A nanobody against a Bacteroidota EGF-like domain-containing protein

The target was an EGF-like domain-containing protein from Bacteroidota, possibly just one domain of it: MSLSMALLMGMIACQRPAERACNPPCRYDAPCIDGACQCPLPFEGTSCESDARDRFTGTWEGRRRCGGIRSGLRYTIWRHDSLLLFMNIAGSFYGSAEETLQIRLLDPYQIQIPPQILRDTPLYVSGYGEQRRDSLILRLQVQGGANRIDTCYWDLKKR

The starting nanobody, numbered sequentially along its chain, was: QVQLVESGGGLVQAGGSLRLSCAVSGRTFTILLMGWFRQAPGKEREFVATISWKSGATLYADSVKGRFTISRDTAKNMVFLQMNSLKIEDTALYYCAVLVERSVPEVTLARFYKYWGQGTQVTVSS

Every structure and binding effect described here came from computation, not measurement.

The first candidate, R102E+T108P, was predicted to be a compromised binder. In CDR3, Arg102 had formed a salt bridge with target Asp120, and Thr108 had rested on target Pro115. The variant could not be placed reliably. Glutamate might repel the aspartate and proline might constrain the loop, but the two effects were not separated.

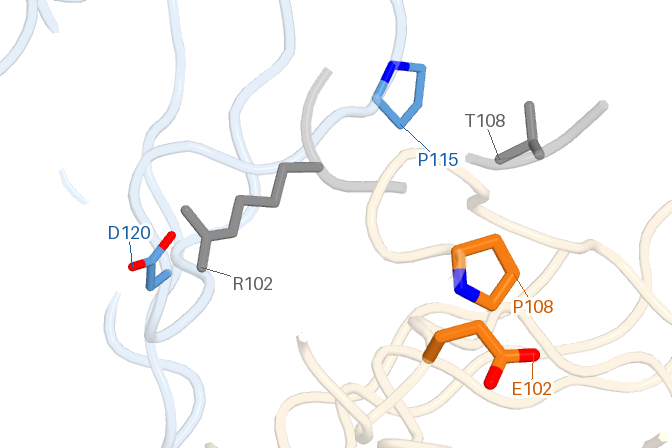
R102E+T108P overlaid on the earlier pose near target Pro115 and Asp120, with old side chains gray, new ones orange and target residues blue. Each close-up shows one of several predicted models, with close polar atoms joined by dashes; only those that persist from model to model count as bonds in the text.

For L59Q, the computed effect on binding was unfavorable. Leu59 in CDR2 had lain against target Tyr124, and with glutamine no dependable pose emerged. A polar amide was probably a poor substitute for hydrocarbon beside that aromatic ring.

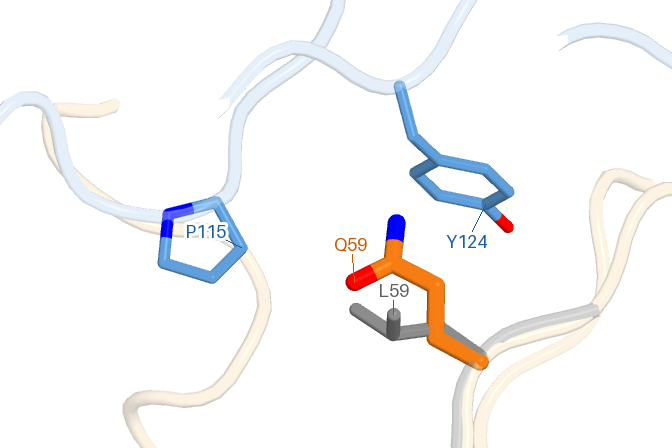
L59Q overlaid on the earlier pose, with target Pro115 and Tyr124.

With F112Y, predicted engagement with the target intensified. Phe112 in CDR3 had made no lasting contact, and the tyrosine only grazed target Leu83, too little to explain the gain. This candidate became the current lead.

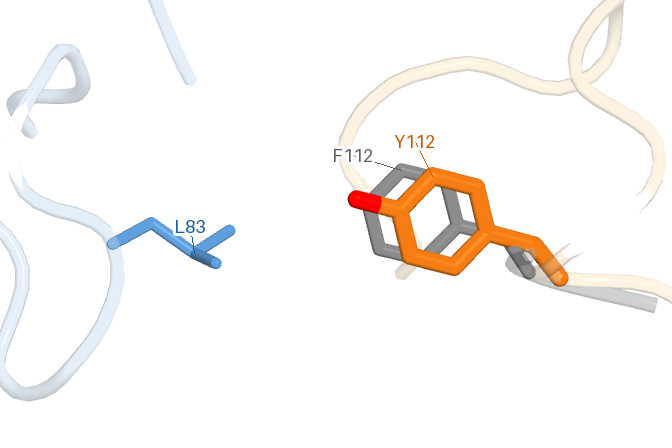
F112Y beside target Leu83.

Variant S52I+A57H+V104P+P105S was modelled as an improved binder. In CDR2, Ser52 had made a backbone hydrogen bond to target Tyr124, whereas isoleucine nestled among target Ile117, Pro122, Leu123 and Tyr124. Ala57 had touched and hydrogen-bonded to that tyrosine; histidine instead bonded to the backbone of target Pro122 and met Leu123 and Gly144. Binder Thr50 traded its packing against the tyrosine for a hydrogen bond.

In CDR3, Val104 had only brushed target Gln102 and Gln116, while proline settled against target Thr100, Leu101 and Gln102. Ser105 gave up the old proline's contacts with target Phe86 and Gln102, merely skimming Pro115 and Gln116. Broader nonpolar contact plausibly helped, though no single replacement could take the credit. All four were carried forward.

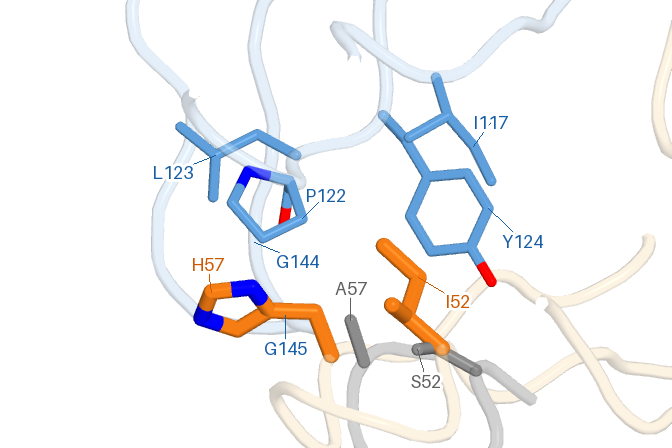
A57H and S52I among target Ile117, Pro122, Leu123, Tyr124 and Gly144.

The predicted effect of L32K+S55T+L59F+Y112Q was strongly unfavorable. Leu32 in CDR1 had touched target Ile117, and Leu59 had met target Tyr124, while Ser55 and Tyr112 lay just within reach of target Pro122 and Gln102, respectively. No credible complex formed. A charge beside the isoleucine or extra bulk beside the tyrosine could have been responsible.

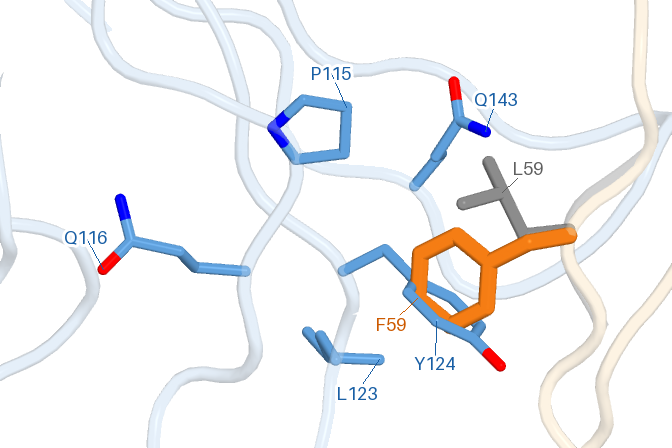
L59F overlaid on the earlier pose, with target Pro115, Leu123, Tyr124 and Gln143.

With L33R+I52V+L59F+V107P, modelled engagement faded sharply. All four original residues had contacted target Tyr124, and Val107 had also shared a backbone hydrogen bond with target Pro115. The variant found no convincing position. Arginine brought charge to a nonpolar patch, valine shortened a well-placed side chain, and proline lacks a backbone NH, so there were several plausible causes.

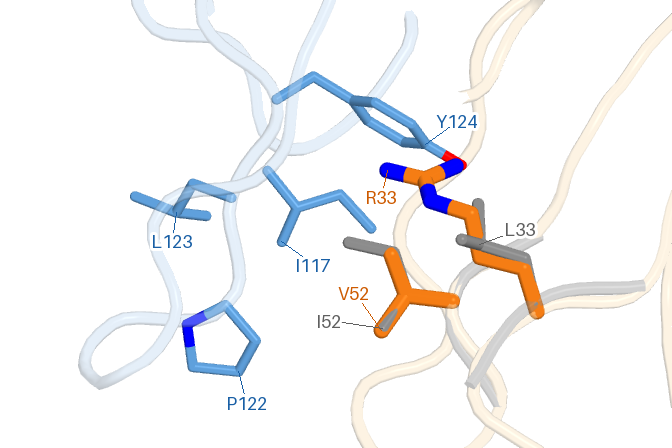
I52V and L33R overlaid on the earlier pose, with target Ile117, Pro122, Leu123 and Tyr124.

Variant E101S was predicted to be about equivalent to the current lead. Neither glutamate nor serine at this CDR3 position held a steady contact. Elsewhere, binder Ser55 met target Pro122, binder Leu32 left target Ile117, and binder Arg102 approached the like charge of target Arg119. The replacement was not adopted on its own.

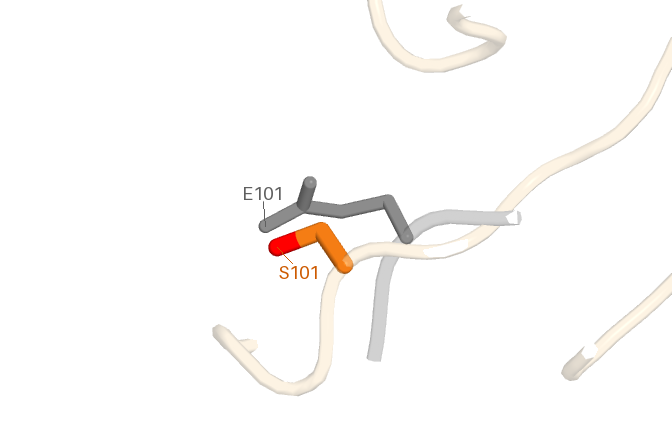
E101S, with no target residue close enough to be drawn.

For K54S, the computed effect was strongly unfavorable. Lys54 in CDR2 had no persistent contact with the target, yet the serine variant lacked a reliable pose. The contacts did not explain this.

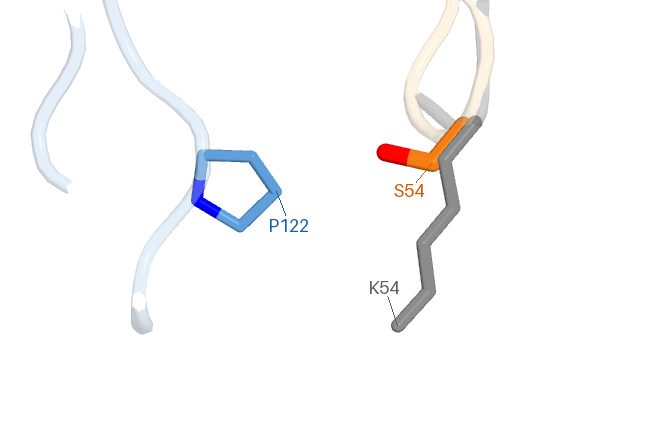
K54S overlaid on the earlier pose, near target Pro122.

With E106M+V107W, predicted engagement fell steeply. Glu106 had lain along target Pro114 and Pro115, while Val107 fitted against target Pro115, Gln116 and Tyr124. The complex became uncertain. Tryptophan may have been too large for the valine's place, although methionine could also have contributed.

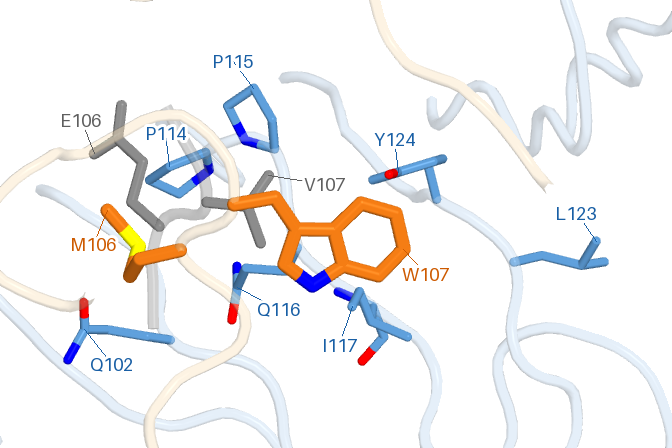
V107W+E106M overlaid on the earlier pose, with target Pro114, Pro115, Gln116 and Tyr124.

Variant I52P+Y112W was modelled as a badly compromised binder. Ile52 had covered target Ile117 and the stretch from Pro122 to Tyr124, whereas Tyr112 had only skirted target Gln102. No trustworthy arrangement replaced those contacts. Proline's shorter reach and constrained backbone made it the likelier cause, but it was not tested alone.

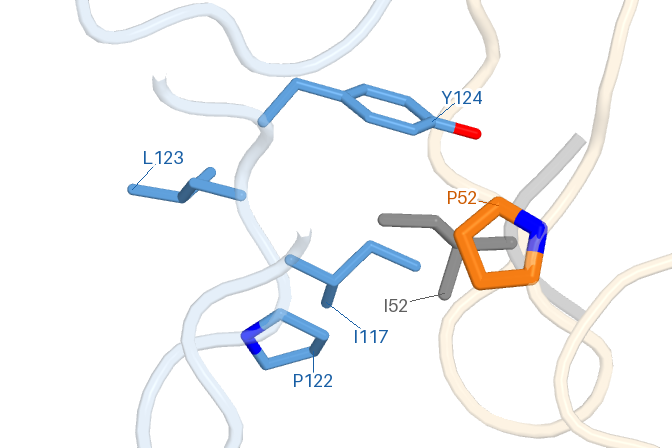
I52P beside target Ile117, Pro122, Leu123 and Tyr124.

The predicted effect of E101S+E106I was favorable. Where Glu106 had met target Pro114 and Pro115, isoleucine reached target Phe86, Gln102, Pro114 and Gln116. Position 101, previously unengaged, made a backbone hydrogen bond to target Arg119. Binder His57 and Tyr112 gained hydrogen bonds to target Tyr124 and Gln102, respectively, though the histidine left target Leu123. Since E101S alone had changed little, the gain probably depended on isoleucine, whose hydrocarbon suits phenylalanine and proline neighbors. Both replacements entered the current lead.

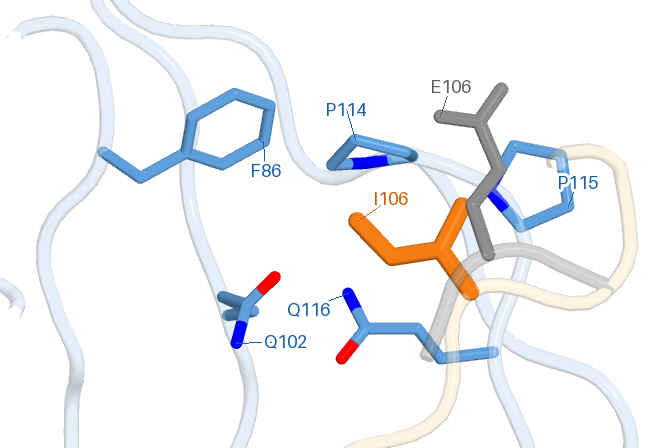
E106I among target Phe86, Gln102, Pro114, Pro115 and Gln116.

With V107W+T108I, computed engagement dropped sharply. Both original residues had rested on target Pro115, with Val107 also bonding to its backbone and touching target Ile117 and Tyr124. No secure pose was found. This second setback with tryptophan reinforced the suspicion of crowding, though it again had a companion replacement.

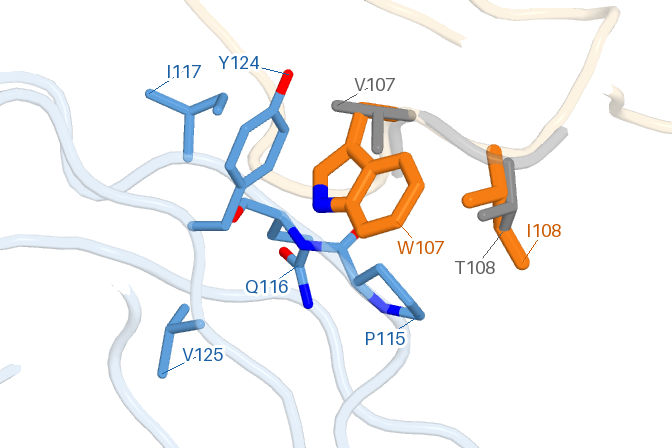
V107W+T108I overlaid on the earlier pose, with target Pro115, Gln116, Ile117 and Tyr124.

Variant T50L+S103E was predicted to be a much poorer binder. Thr50 had hydrogen-bonded to target Tyr124, and Ser103 had bonded to the backbone of target Thr100 while touching Arg119. The variant could not be positioned with confidence. Both small hydroxyl side chains had given way to larger ones, perhaps upsetting the fit, and any attraction between glutamate and the target arginine was evidently insufficient.

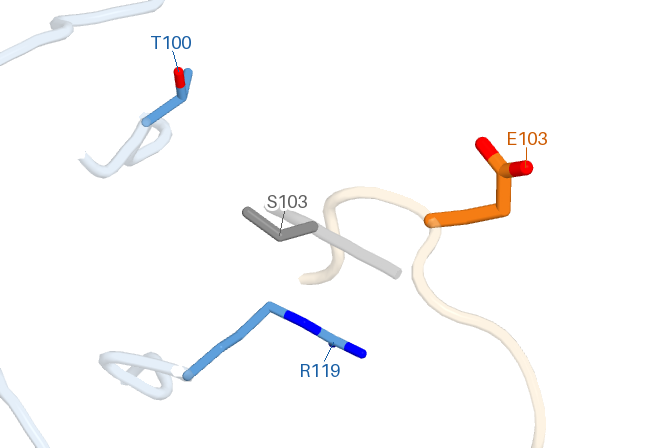
S103E overlaid on the earlier pose, with target Thr100 and Arg119.

For L32I+R111S, the modelled effect was favorable. Leu32 had brushed target Arg119, and isoleucine lightly touched both Arg119 and Ile117. In CDR3, Ser111 gave up the arginine's contact with target Leu83. Binder Ile106 also left target Gln102, and binder Val107 left target Ile117. These contacts offered no clear reason for the gain, but the candidate became the current lead.

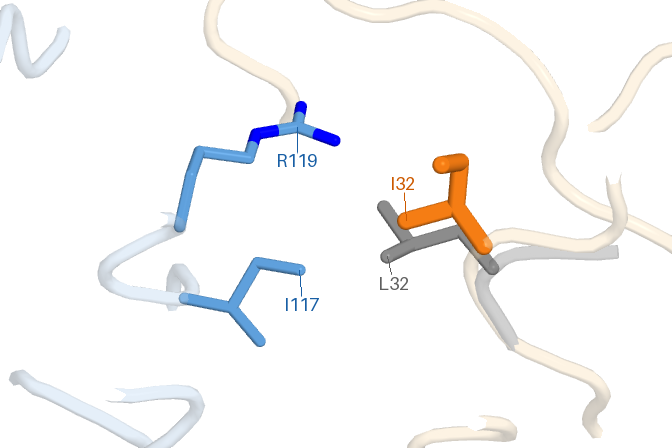
L32I beside target Ile117 and Arg119.

With T50I+H57V, predicted engagement faded greatly. Thr50 and His57 had both hydrogen-bonded to target Tyr124, and the histidine had also lain against that ring and target Gly144. Now Ile50 made no steady contact, Val57 met target Gln143 instead, and binder Ile52 lost target Ile117, Pro122 and Leu123. CDR3 picked up contacts with target Gln102, Ile117 and Arg119, but these apparently could not compensate for CDR2 slipping from its site.

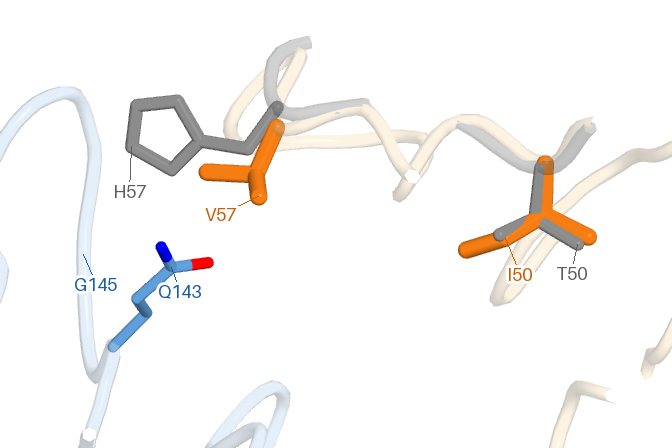
H57V+T50I with the old binder overlaid on the new pose, near target Gln143 and Gly145.

Variant I52V+V107T was computed to be a severely compromised binder. Ile52 and Val107 had both pressed against target Tyr124 and its neighbors, and the variant had no dependable pose. One replacement removed a carbon and the other exchanged a methyl for a hydroxyl, suggesting that this patch needed close nonpolar cover.

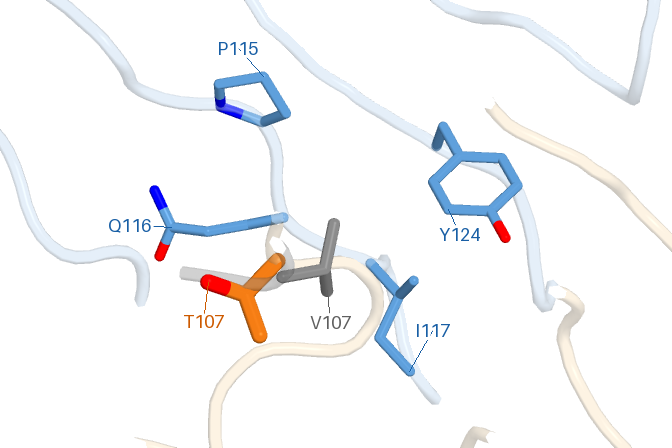
V107T overlaid on the earlier pose, with target Pro115, Gln116, Ile117 and Tyr124.

The predicted effect of S103R+L109E was favorable. Arg103 kept the serine's backbone hydrogen bond to target Arg119, and neither leucine nor glutamate at binder position 109 held the target steadily. In CDR2, Ile52 gained a backbone hydrogen bond to target Tyr124, and Thr50 exchanged its side-chain bond to that residue for packing. His57 left the ring and bonded to the backbone of target Pro122. Any benefit therefore seemed indirect. Both replacements were kept.

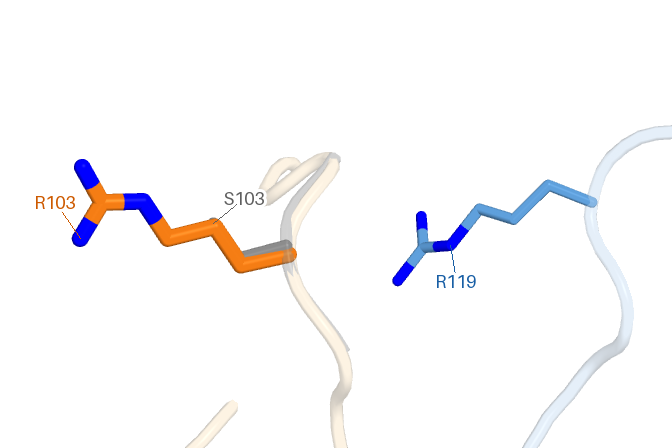
S103R beside target Arg119.

With L59I+S101G+R102D+I106S, modelled engagement weakened drastically. Leu59 had met target Tyr124, Ser101 had bonded to target Arg119, Arg102 had grazed that same residue, and Ile106 had covered target Phe86, Pro114 and Gln116. No convincing complex remained. Serine probably left the nonpolar patch uncovered and glycine may have loosened CDR3, but neither effect was isolated.

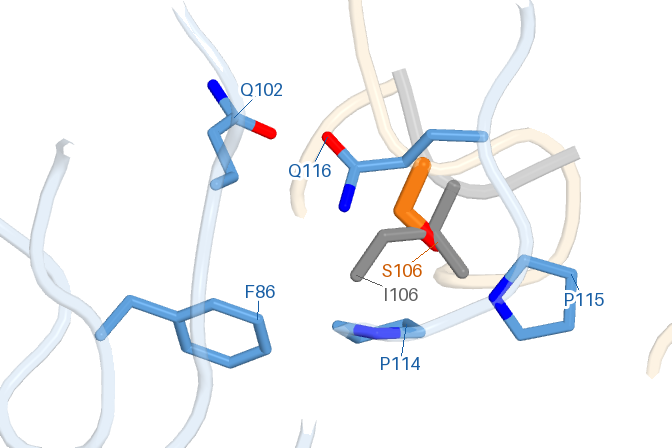
I106S overlaid on the earlier pose, with target Phe86, Gln102, Pro114 and Gln116.

The best design overall was thus the S103R+L109E candidate, which also carried L32I+S52I+A57H+E101S+V104P+P105S+E106I+R111S+F112Y. It was predicted to bind far better than the starting nanobody, with a confidently modelled interface.

Its sequence was: QVQLVESGGGLVQAGGSLRLSCAVSGRTFTIILMGWFRQAPGKEREFVATIIWKSGHTLYADSVKGRFTISRDTAKNMVFLQMNSLKIEDTALYYCAVLVSRRPSIVTEASYYKYWGQGTQVTVSS

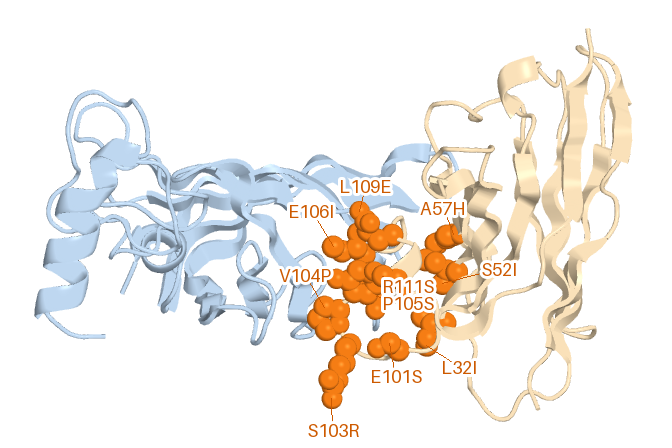
The final complex, with the target pale blue, the binder pale orange and side chains that differ from the start shown as orange spheres.

What did this target want? The predictions favored closely fitted aliphatic side chains around target Tyr124 and nearby Pro115, Ile117 and Pro122, supplied by binder Leu33, Ile52, Leu59 and Val107. They favored a small hydroxyl-bearing threonine at binder position 50 and a hydrogen-bonding histidine at 57. In CDR3, they favored nonpolar Pro104 against target Thr100 and Leu101, Ile106 against target Phe86 and Pro114, and Tyr112 bonding to target Gln102. Binder Thr108 rested on target Pro115, while backbone hydrogen bonds linked binder positions 101 and 103 to target Arg119, and 107 to target Pro115.

The predictions disfavored glutamine at binder position 59 and serine in place of Lys54, each tested alone. With less certainty, because the replacements came in groups, they argued against charge at binder position 33, shortening Ile52 or Ile106, reshaping Leu59, acidic residues at 102 or 103, larger aliphatic residues at 50, valine at 57, and bulk, polarity or proline at 107.